# Side-chain edits at the interface of a minibinder and a DUF1488 family protein

A tryptophan, with its broad, flat indole ring, sits on a strand near the amino terminus of the target, a DUF1488 family protein from Burkholderiaceae. The site considered here takes in that strand, the loop that follows it, an arginine on another strand and a helical stretch of mixed polar and nonpolar residues. An 85-residue minibinder meets this surface with its first two helices. All structures and outcomes below come from computational prediction, not from experiment.

Target sequence: MSSHSLIWAAVPHNSDGVVFQIRIVHGLQRFHVSRRALEDAFDLEPRASDAKQLQHFYSHLTRILARAGEKRSICGSDTVPLQAADFTSTSRESFTSSRHAMA

Starting binder sequence: SNEKEIERKIALFMARNLLNAVKRGEEMEEDSADVARNIAKLMVSQGFSEEEAKKLEELVEKAKKDKKYYKPVIKELEKIIKKLQ

Predicted structure:
Amino acid sequence: MSSHSLIWAAVPHNSDGVVFQIRIVHGLQRFHVSRRALEDAFDLEPRASDAKQLQHFYSHLTRILARAGEKRSICGSDTVPLQAADFTSTSRESFTSSRHAMA
Amino acid sequence: SNEKEIERKIALFMARNLLNAVKRGEEMEEDSADVARNIAKLMVSQGFSEEEAKKLEELVEKAKKDKKYYKPVIKELEKIIKKLQ
């Protein structure tokens, strides 16, 4: 289903998070979830290994892909950065004028 | 150890994802080389030889340039997955 849209993921050479690509309706889109985002939003331990970064990425893949899809529709960059703020409900709710309209 | 088991599972996920992409005929780009490098590092941590790890990287580099190497990449990934399971 949605998990088959992930093409690949890899820890870059500087060990800063995970770079990944998904197939979307309009083509391919590249993303970067930073090490800081994994630490702050997904409880990755400080100084975690590349393997632990990948483990956290895959363990939270559904939520990471959902937020990537939302941010992609707003941002036109070649590689869309995903930061801790993109995953917090408090940050989401501060943008929630549309959520109030739906309620 | 727990770390070794986690790394084994990650290597399996990554190898299976790459295998599926190659079987579907998806274009192999610079990013596929990064994936192969990550798999190769995990392979060494799981007791594969450096030669086995380098073979995967070399095959992926060749497949980026020529799709006739897709079958060799598939065969090598299938061997790796079987050993990791």
């Amino acid at each position: 289903m949605s998990s088959h849209s992930l093409i690949w993921a890899a820890v870059p050479h500087n060990s800063d998070g995970v770079v990944f690509q998904i197939r979307i309706v309009h083509g391919l889109q590249r993303f970067h979830v930073s090490r800081r985002a994994l630490e702050d939003a997904f409880d990755l331990e400080p100084r975690a290994s590349d393997a632990k970064q990948l483990q956290h990425f895959y363990s939270h893949l559904t939520r990471i892909l959902a937020r990537a899809g939302e941010k992609r529709s707003i941002c036109g960059s070649d590689t869309v950065p995903l930061q801790a703020a993109d995953f917090t409900s408090t940050s989401r709710e501060s943008f929630t004028s549309s959520r109030h309209a739906m309620a | 150890s727990n770390e070794k088991e986690i790394e084994r599972k990650i290597a399996l996920f990554m190898a299976r994802n790459l295998l599926n992409a190659v079987k579907r005929g998806e274009e192999m780009e610079e990013d596929s080389a990064d994936v192969a490098r990550n798999i190769a590092k995990l392979m060494v941590s799981q007791g594969f030889s450096e030669e086995e790890a380098k073979k995967l990287e070399e095959l992926v580099e060749k497949a980026k340039k020529d799709k006739k190497y897709y079958k060799p990449v598939i065969k090598e990934l299938e061997k790796i997955i079987k050993k990791l399971q």

Each round edits the best design so far and is judged against it.

## Round 1: p.Asn38Gly

Swapping in p.Asn38Gly is predicted to weaken binding. Binder Asn38, on helix 2, rests against target Ala10 and hydrogen bonds to the backbone of target Val11. Glycine has no side chain to offer and tends to loosen helices, either of which may explain why the variant cannot be placed reliably. Asn38 stays.

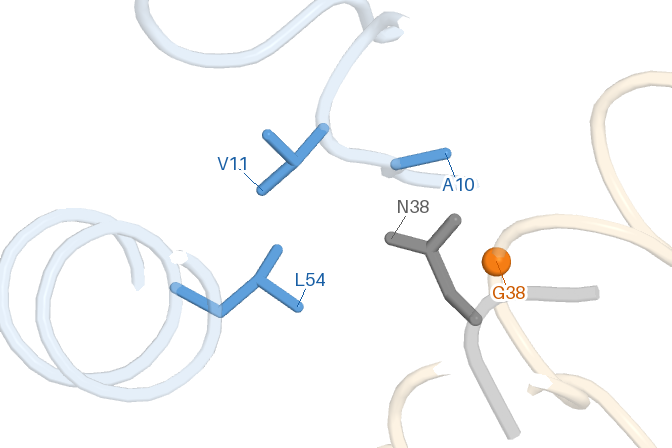
Binder edit p.Asn38Gly, with the old residue in gray, the new in orange, and target Ala10, Val11 and Leu54 in blue. Throughout, dashed lines are the polar contacts of just the one model drawn; only those that persist from model to model count as bonds in the text.

## Round 2: p.Asp34Glu

From what the model says, p.Asp34Glu likely diminishes binding. Binder Asp34, on helix 2, only grazes target Ala10, and glutamate keeps its charge while adding a methylene group. The variant's position on the target nevertheless becomes uncertain, which so slight a contact does not explain. The edit is dropped.

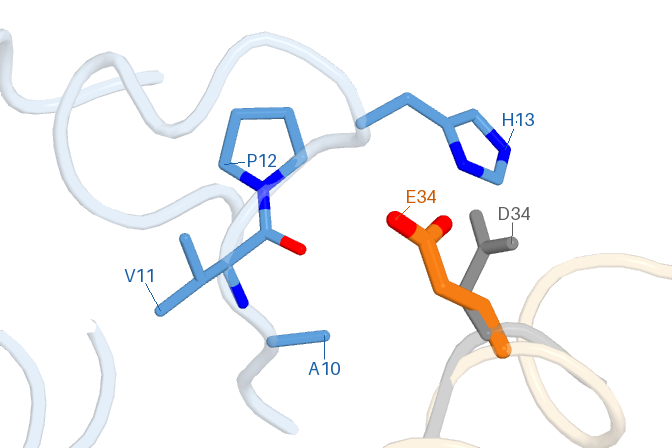
Binder edit p.Asp34Glu beside target Ala10, Val11, Pro12 and His13.

## Round 3: p.Val35Ile/p.Asn38Met

According to the structural model, p.Val35Ile/p.Asn38Met greatly decreases binding. Binder Val35, on helix 2, lies against target Trp8, and isoleucine adds bulk there. Methionine lacks the amide with which binder Asn38 presumably holds the target backbone. No dependable complex emerges, the two effects cannot be separated, and neither edit is kept.

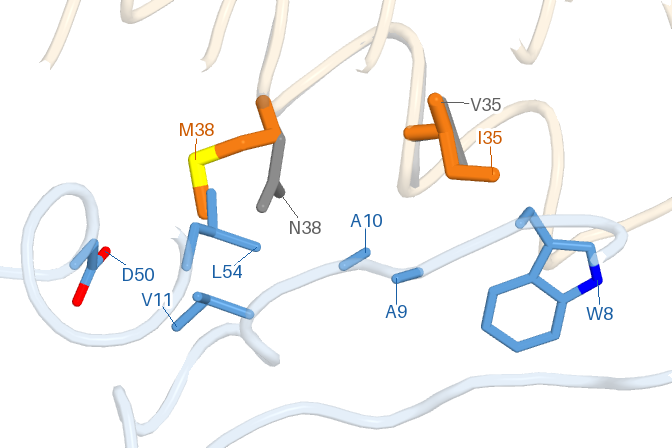
The p.Val35Ile/p.Asn38Met variant laid onto the earlier design's pose, near target Trp8, Ala10, Val11 and Leu54.

## Round 4: p.Ile6Glu/p.Asn38Ile

With p.Ile6Glu/p.Asn38Ile, predicted affinity worsens sharply. Binder Ile6, on helix 1, leans on target Gln55, and glutamate replaces its nonpolar surface with a charge. At binder position 38, a branched hydrocarbon displaces the amide. Either change could account for the lack of a well-defined binding mode, and both are discarded.

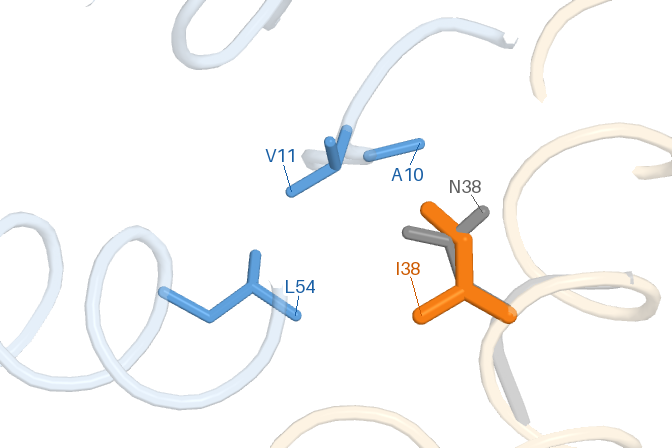
Binder edit p.Asn38Ile, with the variant superposed on the earlier design's pose, near target Ala10, Val11 and Leu54.

## Round 5: p.Glu7Pro/p.Arg37Tyr

Modelled engagement of the target by the p.Glu7Pro/p.Arg37Tyr variant wanes. Binder Glu7, on helix 1, touches target Ala51, while binder Arg37, on helix 2, hydrogen bonds to the backbone of target Val11. Proline may distort the first helix, and tyrosine lacks arginine's flexible reach, but the new contacts are too uncertain to distinguish these explanations. The pair is set aside.

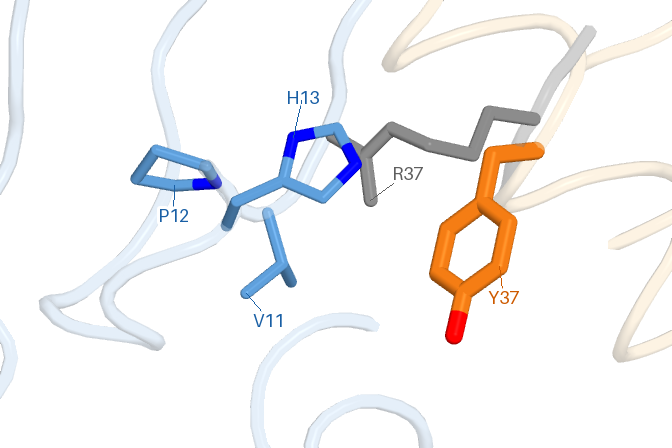
Binder edit p.Arg37Tyr beside target Val11, Pro12 and His13.

## Round 6: p.Ile10Leu

Introducing p.Ile10Leu is expected to give a weaker binder. Binder Ile10, on helix 1, fits against Leu54 and Gln55 of the target helix, whereas the leucine variant has no convincing placement. Because the two residues are isomers, the position of the branch probably matters here, beyond hydrophobicity alone. Ile10 is retained.

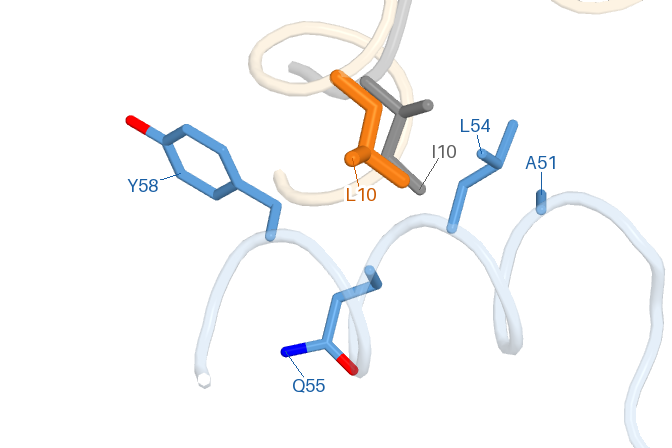
Binder edit p.Ile10Leu with target Ala51, Leu54, Gln55 and Tyr58.

## Round 7: p.Met14Tyr

The model suggests that p.Met14Tyr diminishes binding severely. Binder Met14, on helix 1, lies against target Tyr58. Methionine can bend to suit a surface, while tyrosine brings a rigid ring and a hydroxyl that is costly to bury. A poor fit is plausible, though there is no trustworthy complex to show it. Met14 remains.

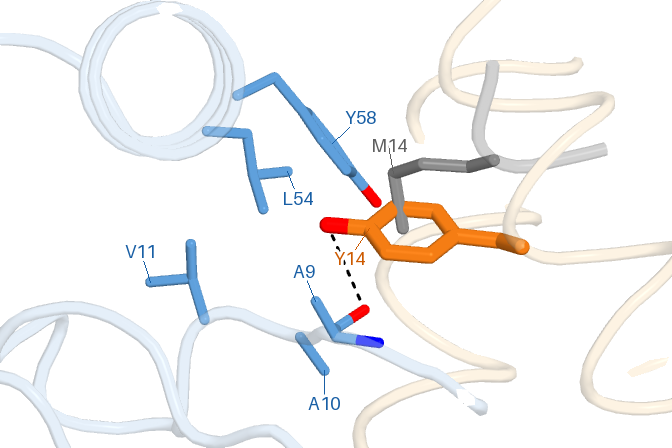
Binder edit p.Met14Tyr with target Ala9, Ala10, Val11, Leu54 and Tyr58.

## Round 8: p.Asn38Trp

In the structural model, p.Asn38Trp decreases binding. A large indole probably cannot reproduce the way binder Asn38 sits against target Ala10 while bonding to the backbone of target Val11. The variant's orientation is unresolved, and the edit is not adopted.

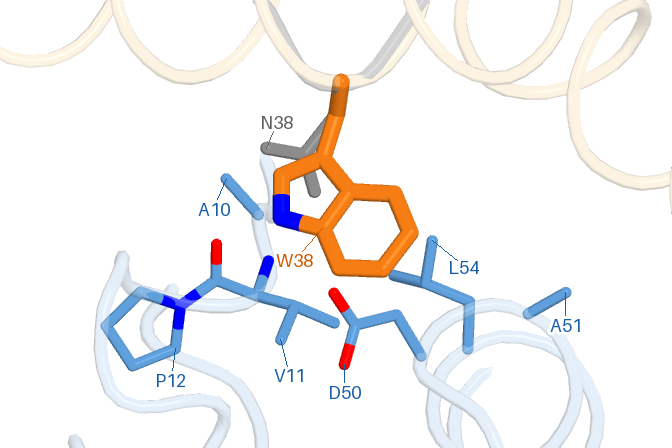
The p.Asn38Trp variant overlaid on the earlier design's pose, near target Ala10, Val11, Asp50 and Leu54.

## Round 9: p.Asn38Ser

For p.Asn38Ser, computed affinity worsens. Serine is polar but shorter than asparagine, so it may fail to reach target Ala10 and the Val11 backbone. The model cannot place this variant with assurance, and polarity alone appears insufficient. The binder keeps Asn38.

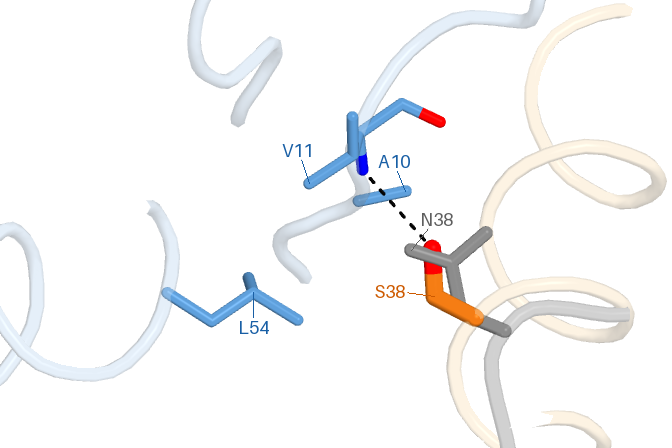
Binder edit p.Asn38Ser beside target Ala10, Val11 and Leu54.

## Round 10: p.Phe13Trp/p.Val35Tyr

Predicted engagement by the p.Phe13Trp/p.Val35Tyr variant declines. Binder Phe13, on helix 1, meets target Tyr58, and binder Val35 meets target Trp8. Both edits enlarge a side chain already touching an aromatic ring, so crowding at either site could explain why no clear arrangement results. Neither goes forward.

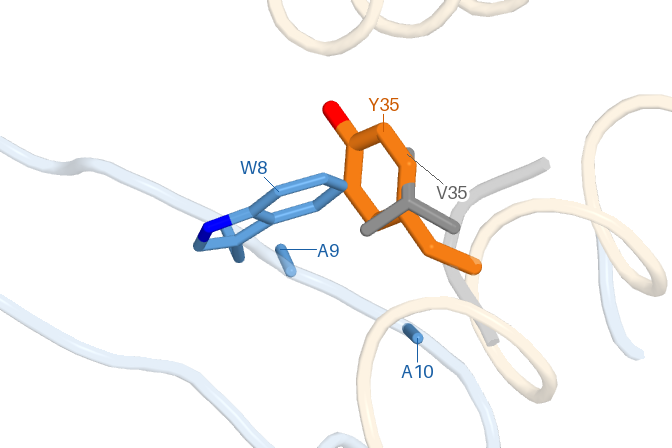
Binder edit p.Val35Tyr with target Trp8, Ala9 and Ala10.

## Round 11: p.Asn38Asp

Swapping in p.Asn38Asp is predicted to leave a much weaker binder. Aspartate has nearly the shape of asparagine, but its charged side chain cannot donate a hydrogen bond. The variant has no reliable bound geometry, which suggests that the target backbone at Val11 needs a donor, or that a negative charge is unwelcome there. The edit is dropped.

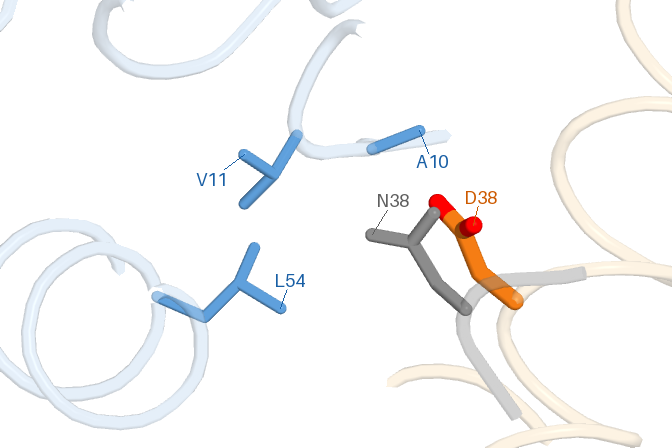
Binder edit p.Asn38Asp beside target Ala10, Val11 and Leu54.

## Round 12: p.Ser32Ile

From what the model says, p.Ser32Ile likely enhances binding greatly. Binder Ser32, on helix 2, makes no lasting contact with the target, whereas isoleucine settles against target Trp8. Binder Val35, a turn along the helix, also gains contact with target Ala10. Covering the indole with a nonpolar side chain probably seats helix 2 more firmly on the strand. This variant becomes the best design so far.

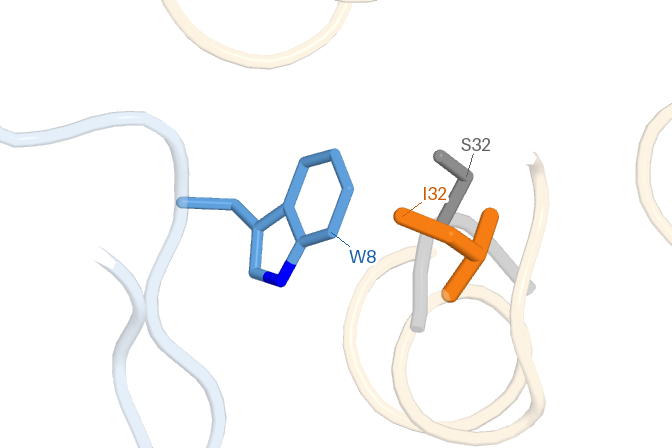
Binder edit p.Ser32Ile beside target Trp8.

## Round 13: p.Glu26Leu/p.Asp31Pro

According to the structural model, p.Glu26Leu/p.Asp31Pro strongly increases binding. Binder Glu26, in a loop, gives up its salt bridge to target Arg23, and leucine finds no consistent partner. Binder Asp31, on helix 2, touches target Arg30 and pairs with its charge; proline keeps the touch, loses the pairing and adds contact with target Trp8. Binder Glu29 now supplies a salt bridge to that arginine, while binder Glu7 and Ala21 lose contact with target Ala51 and Trp8, respectively.

Proline is well tolerated near the start of a helix, and its ring may extend the nonpolar cover of the indole. Neither edit is tested alone, however, so the gain belongs to the pair. Both are carried forward with Ile32.

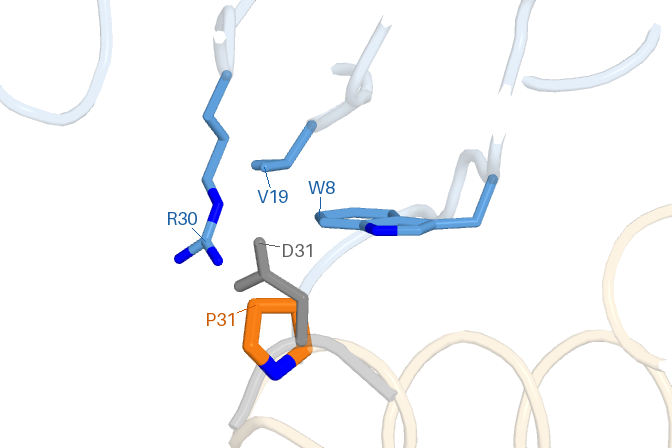
Binder edit p.Asp31Pro with target Trp8, Val19 and Arg30.

## Round 14: p.Met14Phe/p.Leu42Ser

With p.Met14Phe/p.Leu42Ser, predicted affinity worsens. Binder Met14 by now contacts target Leu54 and Tyr58; phenylalanine keeps Leu54 but exchanges Tyr58 for target Ala9 and Phe57. Binder Leu42, on helix 2, brushes target Ala51 and Leu54, while serine holds neither. Binder Ile10 also parts from target Leu54. Either edit could have disturbed the packing against the target helix, and both are set aside.

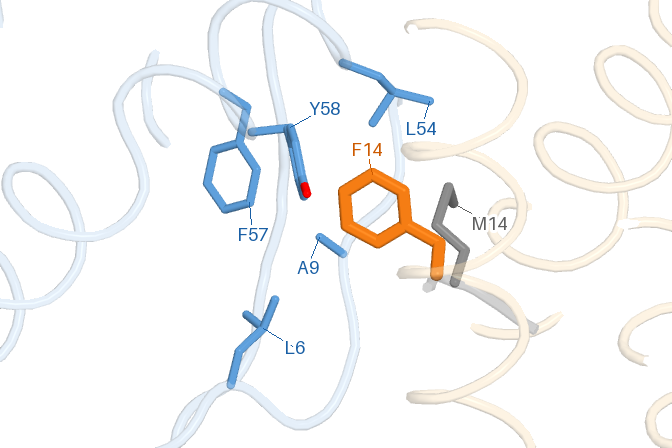
Binder edit p.Met14Phe with target Leu6, Ala9, Leu54, Phe57 and Tyr58.

## Round 15: p.Ile6His/p.Leu42Val

Modelled engagement by the p.Ile6His/p.Leu42Val variant falls steeply. Histidine at binder position 6 still rests on target Gln55, as isoleucine does. Valine at binder position 42 loses the light contact with target Ala51 and Leu54. These small differences do not explain so large a decline. The pair is not kept.

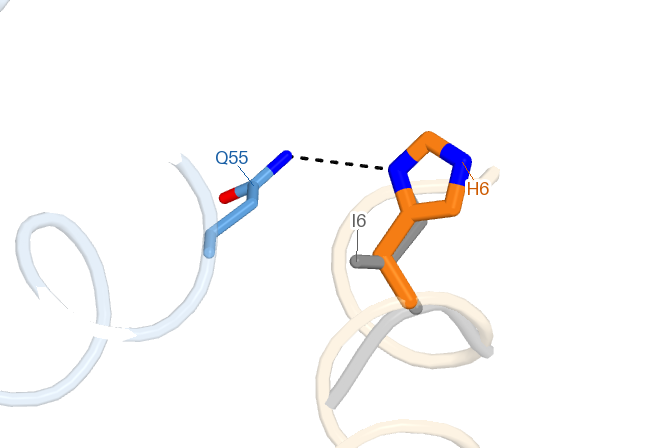
Binder edit p.Ile6His beside target Gln55.

## Round 16: p.Leu42Val

Introducing p.Leu42Val alone is expected to give a much weaker binder, so this edit could suffice to account for the preceding result. Again, only a glancing contact with target Ala51 and Leu54 disappears. Valine and serine are both shorter than leucine and less favorable in a helix, so Leu42 may support the binder's own fold, although the contacts do not establish this. Leu42 stays.

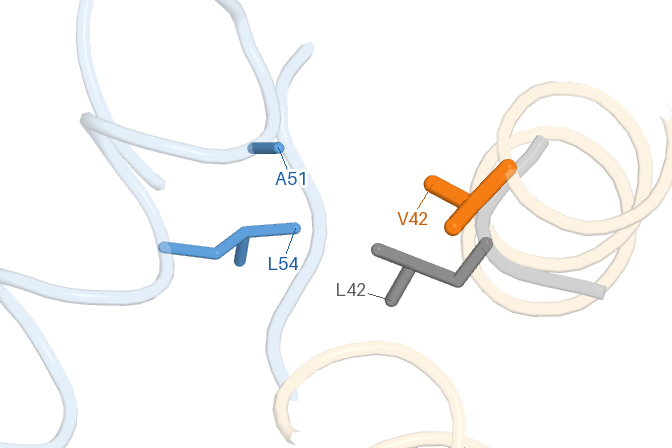
Binder edit p.Leu42Val with target Ala51 and Leu54.

## The design carrying p.Glu26Leu/p.Asp31Pro/p.Ser32Ile

The best design overall combines the edits of rounds 12 and 13. It is predicted to bind far better than the start, and its interface is modelled with confidence.

Final binder sequence: SNEKEIERKIALFMARNLLNAVKRGLEMEEPIADVARNIAKLMVSQGFSEEEAKKLEELVEKAKKDKKYYKPVIKELEKIIKKLQ

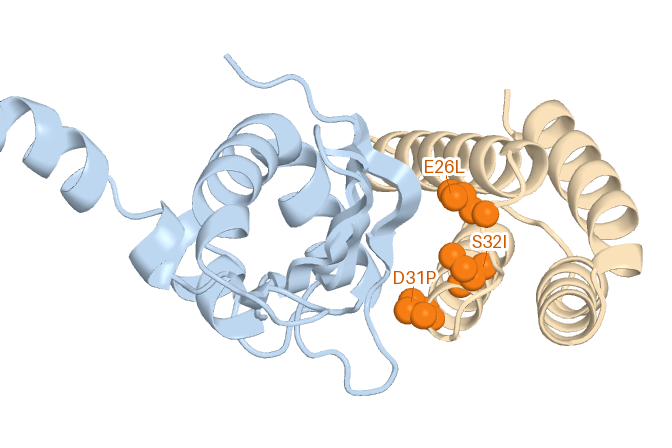
The whole final complex, with the target in pale blue, the binder in pale orange and the side chains that differ from the start as orange spheres.

## What the target asks of a binder

The predictions favor compact nonpolar side chains around target Trp8, supplied by binder Pro31, Ile32 and Val35, with the clearest evidence for Ile32. Along the target helix, at Leu54, Gln55 and Tyr58, they favor the hydrophobic face formed by binder Ile6, Ile10, Phe13 and Met14. Shape appears to matter on this face, since leucine at position 10 and especially tyrosine at position 14 lower predicted affinity.

At the target loop, the favored design offers hydrogen bonds. Binder Arg37 and Asn38 both engage the backbone of target Val11, and Arg37 also bonds to target His13. Position 38 seems to need a neutral amide, as smaller, bulkier and acidic replacements all fare worse. Salt bridges from binder Glu3, Glu29 and Lys41 to target Lys52, Arg30 and Asp50, respectively, complete the interface, though no edit tests these binder residues.

The predictions also argue against lengthening binder Asp34 to glutamate or shortening binder Leu42. Both lie only lightly against the target, yet changing either carries a computed cost in binding.